# Mutations at the interface between an antibody Fv and a Rhizobium DUF982 protein

## The starting design

The starting design was an antibody Fv modelled against a DUF982 domain-containing protein from Rhizobium, with loops from both chains resting on the target.

Starting design: VH: QVQLVQSGAEVKKPGSSVKVSCKASGGASNIYNLSWVRQAPGQGLEWMGWINAGNGGTNYAQKFQGRVIITADESSNTAYMELNSLKSEDTAVYYCAKWVTKYAELEGELVNEQVMIWGQGTMVTVSS VL: DIVLTQTPLSLPVSLGDQASISCRSSQSLDDGYPPNPLHWYLQKPGQSPKLLIYKVSRRASGVPDRFSGSGSGTDFTLKISRVEAEDLGVYFCSQDDYDRRMTFGAGTKLELK

Target: MSAIGWLVVLVERNQAVYIIASAEDALDLLFSDWPVNSGLPFILAMEACGGAATGAVTEEEAQFAFLAAAMDARVPFDFPK

The two are predicted to dock like this:
């Protein structure tokens, strides 16, 4: 289910596609299959996605932080057409 | 399907070292967040450390700090755990394990699931 | 380090019984990343552990609905509504925190009376 304010994001890695429709989806990917584990964009994404999961941060803010971390880590992403 | 395949059993003498390999294969496999866990005969599970092969980052359990070295070769998608200065109490099965995110269908909808995938285990026996 | 205490350590049952296993953590697992990172595994002799429940209550793929998990903070429970022969073995709870450090409970052996 897509959260309010979160656009569905397709993250492509090694010919696999991950569907990210919420901060929780993003947090799962950041925890399990992210190519870095440090650096400011990664830490900010973890904090924003965690904050959105608890309601302290909006899903839109979490999405922005996640996409910035993806750009920093050179993880490709796209949006459904 | 992602699989973790480990190297074969080893018999070692006290004071020596062992290096166990763990190769990730199948699907969109990677070794970005891979842990090593051991289990002595009849005992529980004991986390040793983890590695992210993307940036080489590692973290070790305090008990093993200074004796364990975890490395990875991203090109071969293989992680390694080396345990030095072996003692009889290091006799155990050594596992590699990682979380994998995968898609599944639930009632006609595509959802993300997390699964912990374990290697088959490598028995290391330390005896004089 | 977070210590996980499982009770009981041995749980003799008859087939068809309900079973309940407790896992208590030495400190709250509320780490700002809900749900709590508390997981349950079943290990049979000579095999690797197999994930049953992740994030407290989420059943892994292929796990029957007779398995359920609940709890929060420091107190967590795994329940089996009707024990079958394939459910026998050793159950472990585990946690992995924000720093990716893992700890495990000592295990609960589910065995026939």
């Amino acid at each position: 289910m897509s959260a309010i304010g979160w656009l569905v994001v397709l993250v492509e890695r090694n010919q696999a596609v991950y569907i990210i429709a919420s901060a929780e989806d993003a947090l799962d990917l950041l925890f399990s299959d992210w190519p870095v584990n440090s650096g400011l964009p990664f830490i900010l994404a973890m904090e924003a996605c965690g904050g959105a999961a608890t309601g302290a941060v909006t899903e839109e803010e979490a999405q922005f932080a996640f996409l910035a971390a993806a750009m920093d880590a050179r993880v490709p992403f796209d949006f459904p057409k | 399907q992602v699989q973790l395949v480990q190297s074969g059993a080893e018999v070692k003498k006290p004071g020596s070292s062992v290096k166990v390999s763990c190769k990730a294969s199948g699907g969109a496999s990677n070794i970005y967040n891979l842990s090593w866990v051991r289990q002595a005969p009849g005992q529980g599970l004991e986390w040793m450390g983890w590695i992210n092969a993307g940036n080489g980052g590692t973290n070790y359990a305090q008990k093993f700090q200074g004796r364990v070295i975890i490395t990875a070769d991203e090109s071969s998608n293989t992680a390694y755990m080396e345990l030095n200065s072996l003692k009889s109490e290091d006799t155990a099965v050594y596992y590699c394990a990682k979380w994998v995110t995968k898609y599944a269908e639930l009632e006609g909808e595509l959802v993300n699931e997390q699964v912990m995938i374990w290697g088959q285990g490598t028995m290391v026996t330390v005896s004089s | 380090d977070i210590v996980l205490t499982q009770t009981p350590l041995s749980l003799p049952v008859s087939l068809g019984d309900q079973a309940s296993i407790s896992c208590r953590s030495s400190q709250s697992l509320d780490d700002g990343y809900p749900p709590n990172p508390l997981h349950w595994y079943l290990q049979k002799p000579g095999q690797s552990p197999k994930l049953l429940i992740y994030k407290v209550s989420r059943r892994a793929s292929g796990v029957p609905d007779r398995f359920s998990g609940s709890g929060s903070g420091t107190d967590f429970t795994l329940k089996i509504s009707r024990v079958e022969a394939e459910d026998l073995g050793v159950y472990f709870c585990s946690q992995d925190d924000y720093d990716r450090r893992m700890t495990f409970g000592a295990g609960t052996k589910l065995e026939l009376k």

Residues are numbered sequentially along each chain, not by an antibody scheme, and binder residues are marked heavy or light. All structures and effects came from computation, and none was measured experimentally.

The first two heavy-chain loops followed the target from F31 to N37, with heavy Y32 lying against target R13, D33, W34 and P35. In the third, heavy Y103 met the target strand at V17 to I19, and heavy Q114 rested on target D28. Light Y33, Y98 and R100 gathered around target F31, while light K55 formed salt bridges with target E24 and D28, and light R58 with target E24. Each mutant was made from, and compared with, the best design so far, called the incumbent.

## Heavy Q114R and light G32A

Per the model, heavy Q114R with light G32A probably enhanced recognition of the target, and both were carried forward. The arginine kept the glutamine's packing against target D28 and added a salt bridge to it and a hydrogen bond to target S32, although heavy T101 lost its hydrogen bonds. Light A32 made no steady contact, so the new charge pair was the likelier cause.

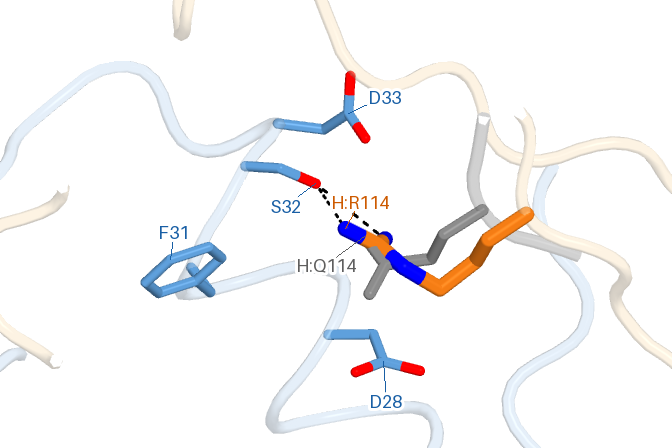
Heavy Q114R near target D28, F31, S32 and D33, with the old side chain in gray, the new one in orange and target residues in blue. In every panel, a dashed line is a polar contact in that particular model; the discussion ignores those that don't recur across predictions.

## Light R58L and light R100G

The mutant carrying light R58L and R100G was predicted to be a weaker binder than the incumbent and was discarded. Leucine could not keep the salt bridge to target E24, and glycine only grazed target F31, where the arginine had packed. Either loss could have been responsible.

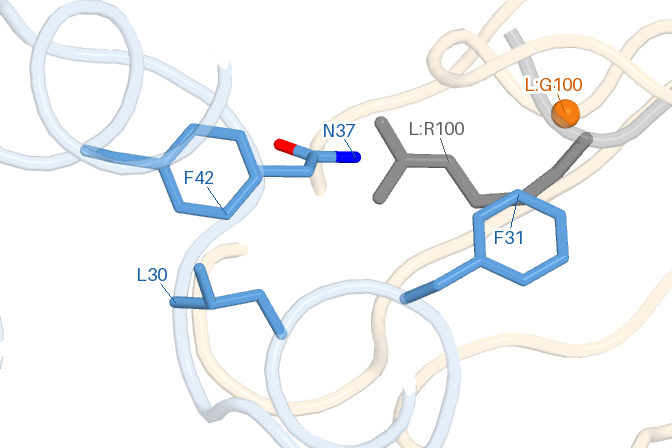
Light R100G beside target L30, F31, N37 and F42.

## Heavy N55D and light D96H

Once heavy N55D and light D96H were introduced, the Fv became a tighter binder in the model and replaced the incumbent. Heavy N55 had hydrogen-bonded to target N37; the aspartate bonded to the backbone of target P35 and N37 and lay against V36. Light H96 stayed on target F31, an aromatic ring that may suit histidine better than a carboxylate. The contributions were not separated.

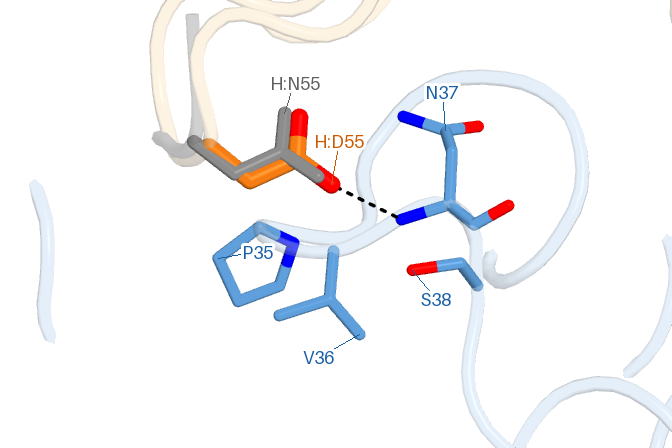
Heavy N55D beside target P35, V36, N37 and S38.

## Heavy Y32K and heavy L110Y

With heavy Y32K and L110Y, the Fv was predicted to grip the target far worse, and the incumbent stood. The lysine retained the tyrosine's contacts with target D33 to P35 and gained a salt bridge to target E12. Heavy Y110 reached target I19, where leucine had made no steady contact. These apparent gains did not explain the result.

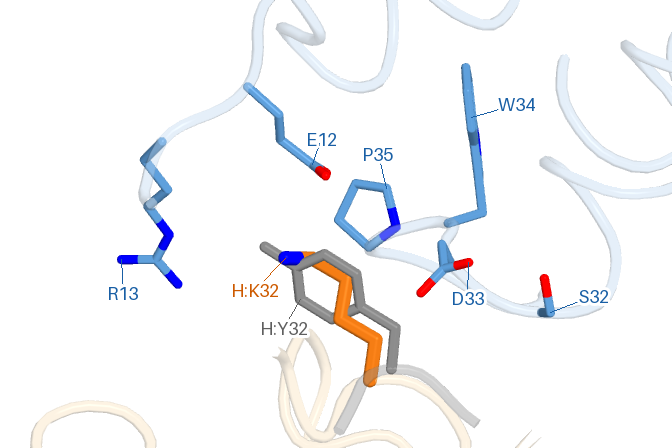
Heavy Y32K with target E12, R13 and S32 to P35.

## Heavy Y32K alone

By the same modelling, heavy Y32K alone probably impaired recognition, and it was not kept. The lysine still lay along target D33, W34 and P35, suggesting that a flexible, charged chain covered this loop less well than a flat ring. Because the double mutant fared worse still, heavy L110Y probably added a cost in that pairing.

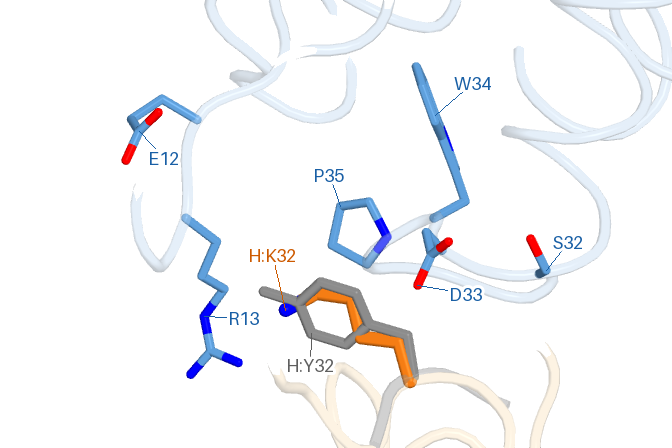
The single mutation heavy Y32K among target E12, R13 and S32 to P35.

## Heavy Y103W and light Y98L

The mutant combining heavy Y103W and light Y98L was about level with the incumbent in predicted binding and was not adopted. Tryptophan lost the tyrosine's hydrogen bonds to the backbone of target V17 and I19 and most of its packing. Light L98, however, settled against target F31 and M46, where tyrosine had only brushed M46. A loss and a gain may have cancelled.

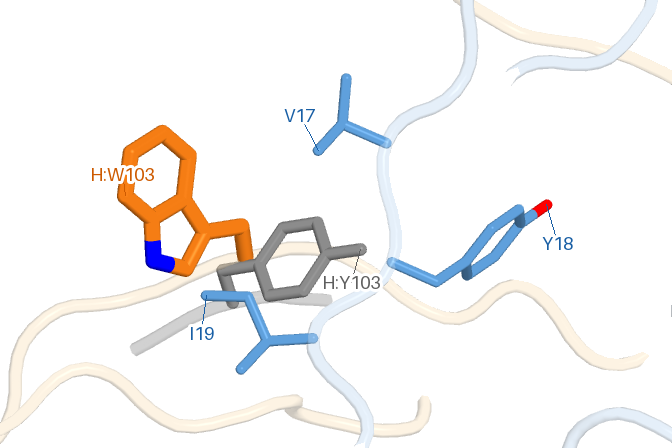
Heavy Y103W beside target V17, Y18 and I19.

## Light Y33V and light D97E

After light Y33V and D97E were introduced, modelled binding was neither tighter nor weaker, and neither was retained. The smaller valine merely skimmed target L27 and M46, where tyrosine had leaned on L27. Light E97, like the aspartate, hardly reached target F31. The ring of light Y33 seemed dispensable in this background.

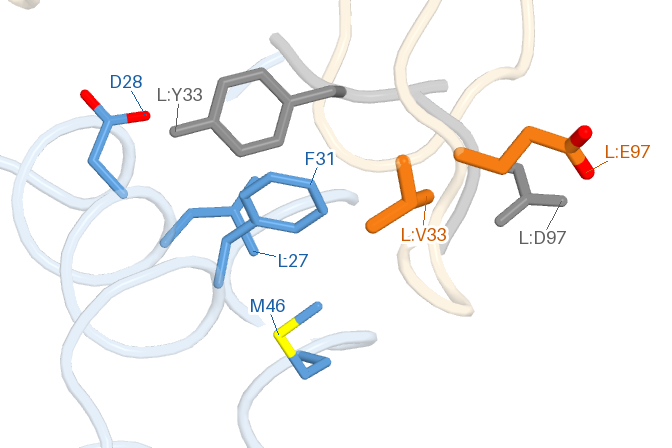
Light Y33V and D97E with target L27, D28, F31 and M46.

## Heavy Y32P and heavy R114E

With heavy Y32P and R114E, the computed grip was far worse, and the mutant was dropped. It could not be placed reliably on the target, so its contacts were unknown. Glutamate would be expected to repel target D28, the arginine's partner, while proline removed the ring that covered target D33 to P35 and may have distorted its own loop.

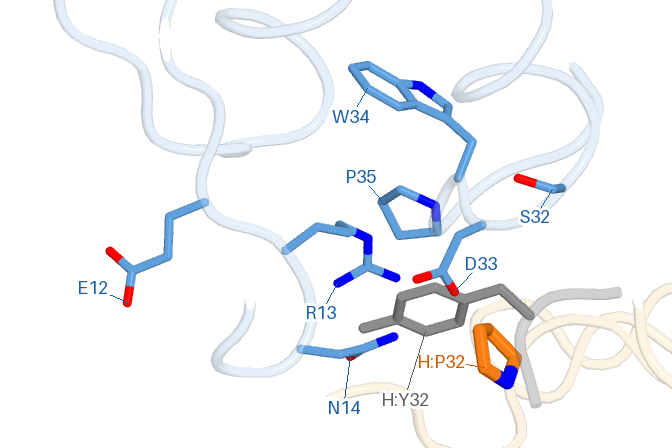
Heavy Y32P with target E12 to N14 and S32 to P35.

## Heavy N112R

According to the model, heavy N112R probably enhanced recognition, and this mutant became the incumbent. The asparagine had hydrogen-bonded to target D25 and the backbone of target I19. Arginine exchanged these bonds for packing and salt bridges with target D25 and D28. As the only mutation it accounted for the gain, presumably because a long, positive side chain could span the acidic face of the helix.

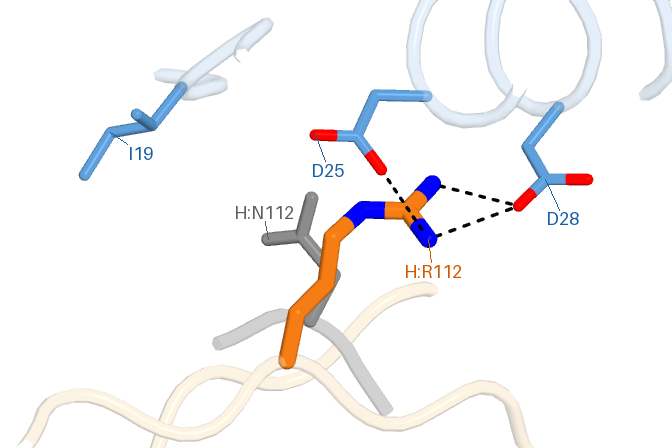
Heavy N112R beside target I19, D25 and D28.

## Heavy Y32F and heavy Y103W

The heavy Y32F and Y103W mutant was a weaker predicted binder than the incumbent and was set aside. Phenylalanine preserved the packing on target D33 to P35, whereas tryptophan lost target Y18 and the hydrogen bond to the backbone of target I19. The contacts pointed to heavy Y103W, but it had been tolerated alongside light Y98L, so the blame remained uncertain.

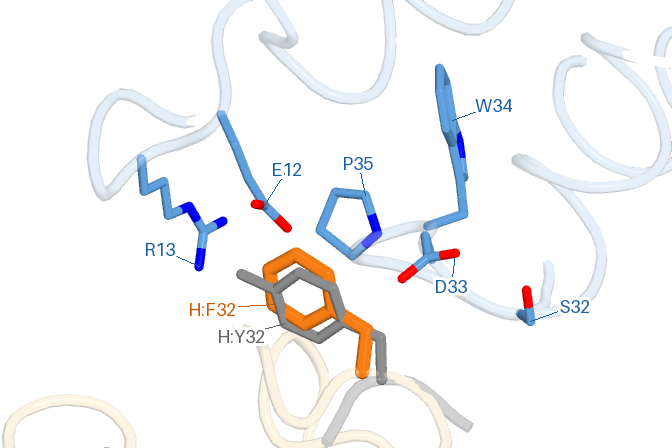
Heavy Y32F among target E12, R13 and S32 to P35.

## Heavy G54I and heavy R114N

Once heavy G54I and R114N were introduced, the Fv became a much weaker binder in the model, and both were rejected. Asparagine still touched target D28 but lost the salt bridge and the hydrogen bond to target S32. Isoleucine pressed on target P35, which glycine had scarcely met, and neighbouring heavy D55 lost its backbone bond there. Lost charge and crowding were both plausible causes.

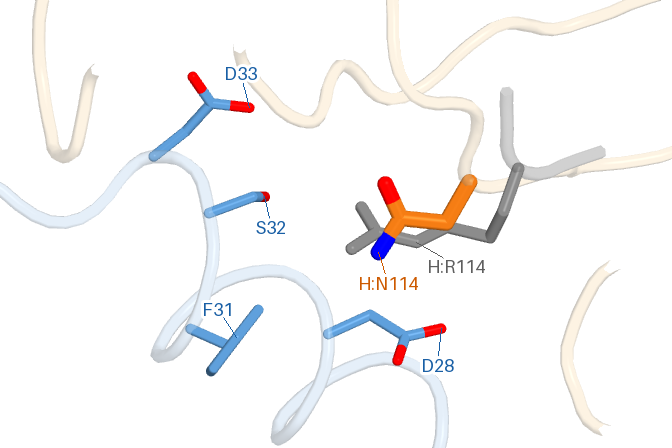
Heavy R114N near target D28, F31, S32 and D33.

## Light D30E

With light D30E, the Fv was expected to grip the target about as well as before, and the incumbent was unchanged. Neither aspartate nor glutamate made a lasting contact, so lengthening the side chain while keeping its charge apparently mattered little.

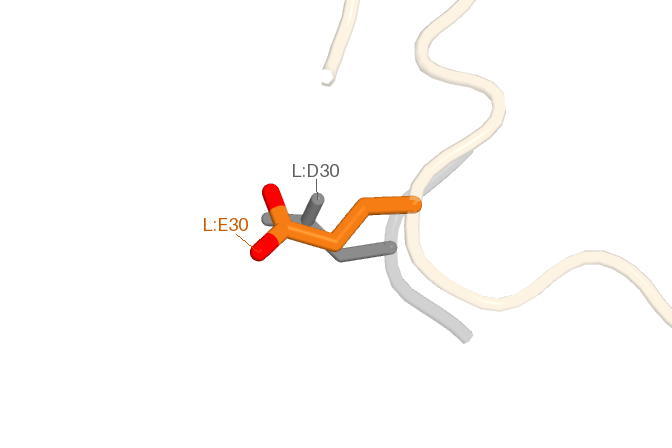
Light D30E, with no target residue near enough to be drawn.

## Heavy N52E and heavy D55N

Per the model, heavy N52E with D55N probably impaired recognition severely, and the pair was discarded. No dependable binding arrangement emerged. In the incumbent, heavy N52 and D55 had hydrogen-bonded to the target backbone between W34 and N37. Glutamate is longer than asparagine and lacks its side-chain hydrogen-bond donor, which may have mattered more than the return to heavy N55, a residue earlier designs had accommodated.

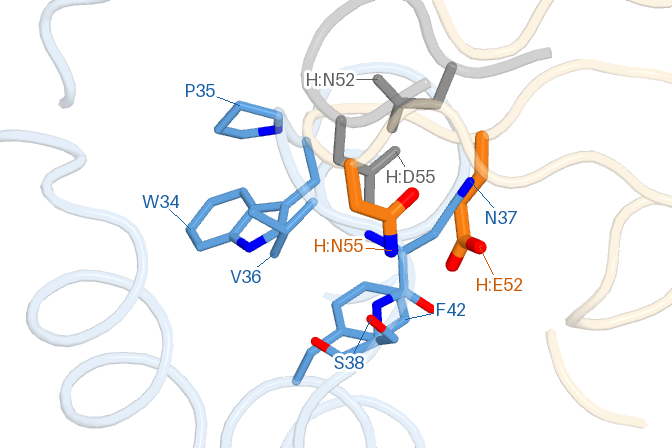
Heavy N52E and D55N laid onto the earlier design's pose, with target W34 to S38 and F42.

## Heavy Y32T and heavy K98F

The mutant bearing heavy Y32T and K98F was computed to be a far weaker binder than the incumbent and was not kept. Threonine gained hydrogen bonds to target R13, N14 and D33 but no longer covered P35. Phenylalanine lost the lysine's marginal contact with target D33, while heavy A28 and N30 lost their hold on target A16 and D33, respectively. The new polar bonds apparently did not compensate.

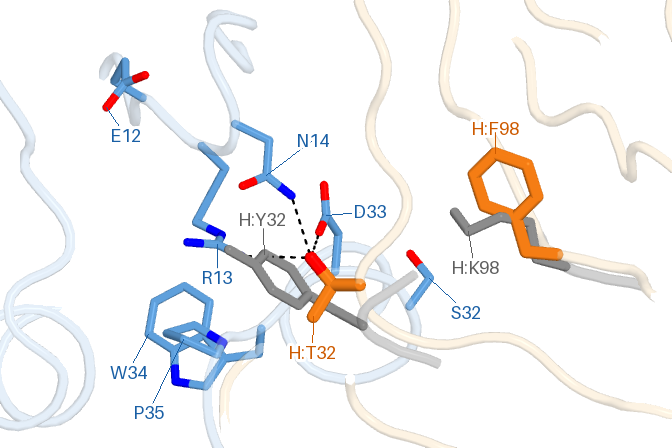
Heavy Y32T and K98F with target E12 to N14 and S32 to P35.

## Light K55N and light R100V

Introducing light K55N and R100V made the Fv a much weaker predicted binder, and the incumbent remained. The mutant's position on the target was too uncertain to interpret. Light K55 had paired with target E24 and D28, and light R100 had lain against target F31 and F42 while bonding to N37. Shorter, neutral replacements probably could not fill those roles.

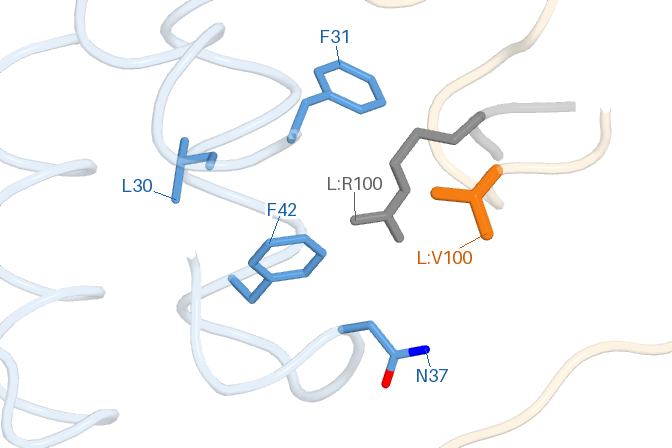
Light R100V beside target L30, F31, N37 and F42.

## Heavy R112L and light Y98S

With heavy R112L and light Y98S, the modelled Fv gripped the target worse, and neither was carried forward. Leucine still touched target D25 but could not form the salt bridges to D25 and D28, and serine gave up the tyrosine's contact with target M46. The result fitted a preference for positive charge at heavy 112, without isolating it.

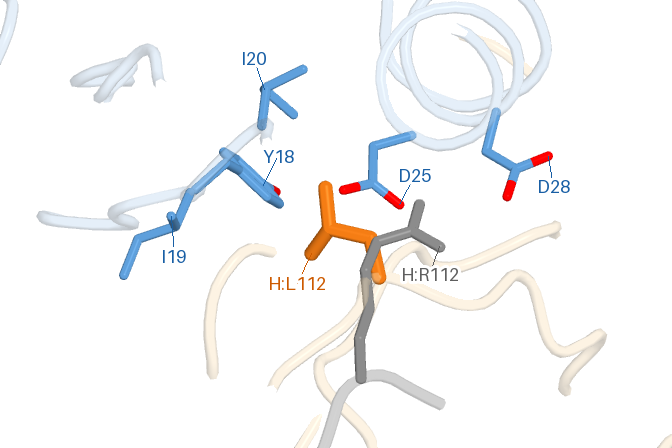
Heavy R112L near target Y18 to I20, D25 and D28.

## Heavy N30T and heavy R112N

In the prediction, heavy N30T with R112N probably impaired recognition, and the incumbent held. Threonine kept the hydrogen bond to target D33 but not that to E12. Heavy N112 recovered its bond to the backbone of target I19 at the expense of the salt bridges. Since this reversed a mutation that had helped alone, it likely explained at least part of the decline.

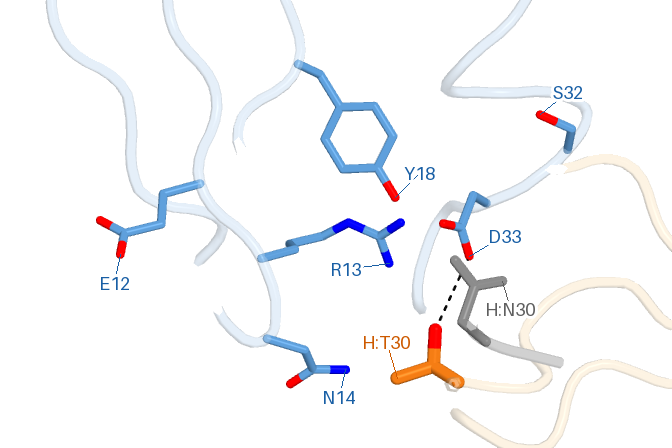
Heavy N30T with target E12 to N14, Y18, S32 and D33.

## Heavy A28P and light P35Y

The mutant with heavy A28P and light P35Y was predicted to be a stronger binder than the incumbent and replaced it. Light P35 had touched only target A53; tyrosine spread across target E24, L27 and A53 and hydrogen-bonded to the backbone of C49 and A53. Heavy P28 kept the alanine's contact with target A16 and added N14. The broader reach of the tyrosine suggested the larger contribution, although neither mutation was tested alone.

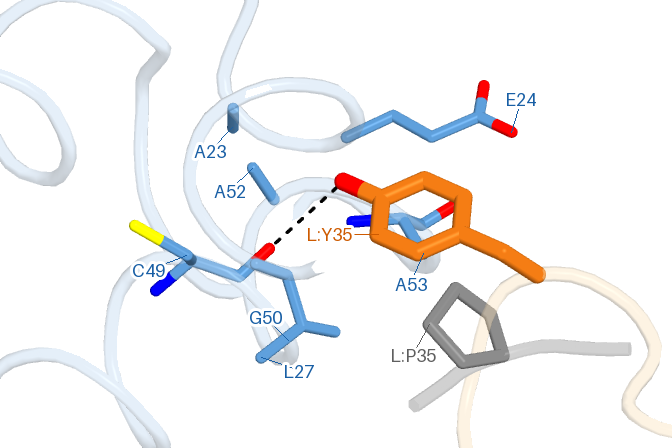
Light P35Y among target A23, E24, L27, C49, G50, A52 and A53.

## The final design

This last mutant was the best overall, with predicted binding far better than that of the starting design. It carried heavy A28P, N55D, N112R and Q114R, together with light G32A, P35Y and D96H, and its interface was modelled with confidence.

Final design: VH: QVQLVQSGAEVKKPGSSVKVSCKASGGPSNIYNLSWVRQAPGQGLEWMGWINAGDGGTNYAQKFQGRVIITADESSNTAYMELNSLKSEDTAVYYCAKWVTKYAELEGELVRERVMIWGQGTMVTVSS VL: DIVLTQTPLSLPVSLGDQASISCRSSQSLDDAYPYNPLHWYLQKPGQSPKLLIYKVSRRASGVPDRFSGSGSGTDFTLKISRVEAEDLGVYFCSQHDYDRRMTFGAGTKLELK

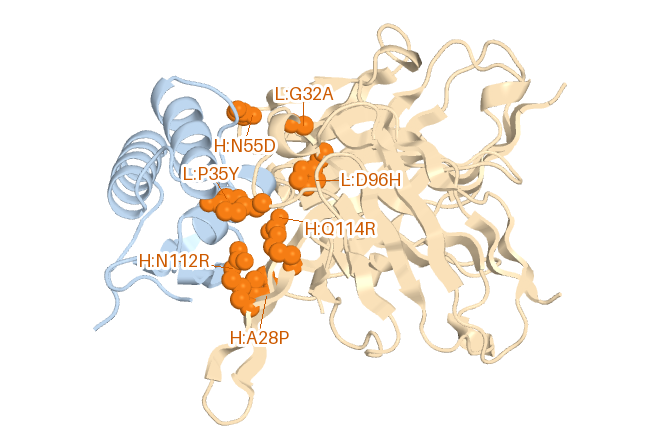
The whole final complex, with the target in pale blue, the binder in pale orange and side chains that differ from the start as orange spheres.

## What the predictions favored

The clearest preference was for long, positive side chains facing target E24, D25 and D28, supplied by heavy R112 and R114 and light K55 and R58. Only the benefit of heavy R112 was isolated, but every mutant that neutralized or reversed one of these charges had weaker predicted binding.

Along the target loop from D33 to N37, the predictions favored tyrosine at heavy 32 for packing and short polar residues, heavy N52 and D55, for bonds to the backbone. Heavy Y103 offered both a ring and a hydrogen bond to the target strand at Y18 and I19. Light H96 and R100 lay against target F31, light Y35 covered the surface around target L27 and A53, and heavy P28 met target N14 and A16, although support for these choices came from paired mutations.

Light 30, 33 and 97 tolerated the substitutions tried. The predictions argued against giving up positive charge opposite the acidic helix, against replacing heavy Y32 and, more tentatively, against adding bulk at heavy 54 or 110 or shortening light R100.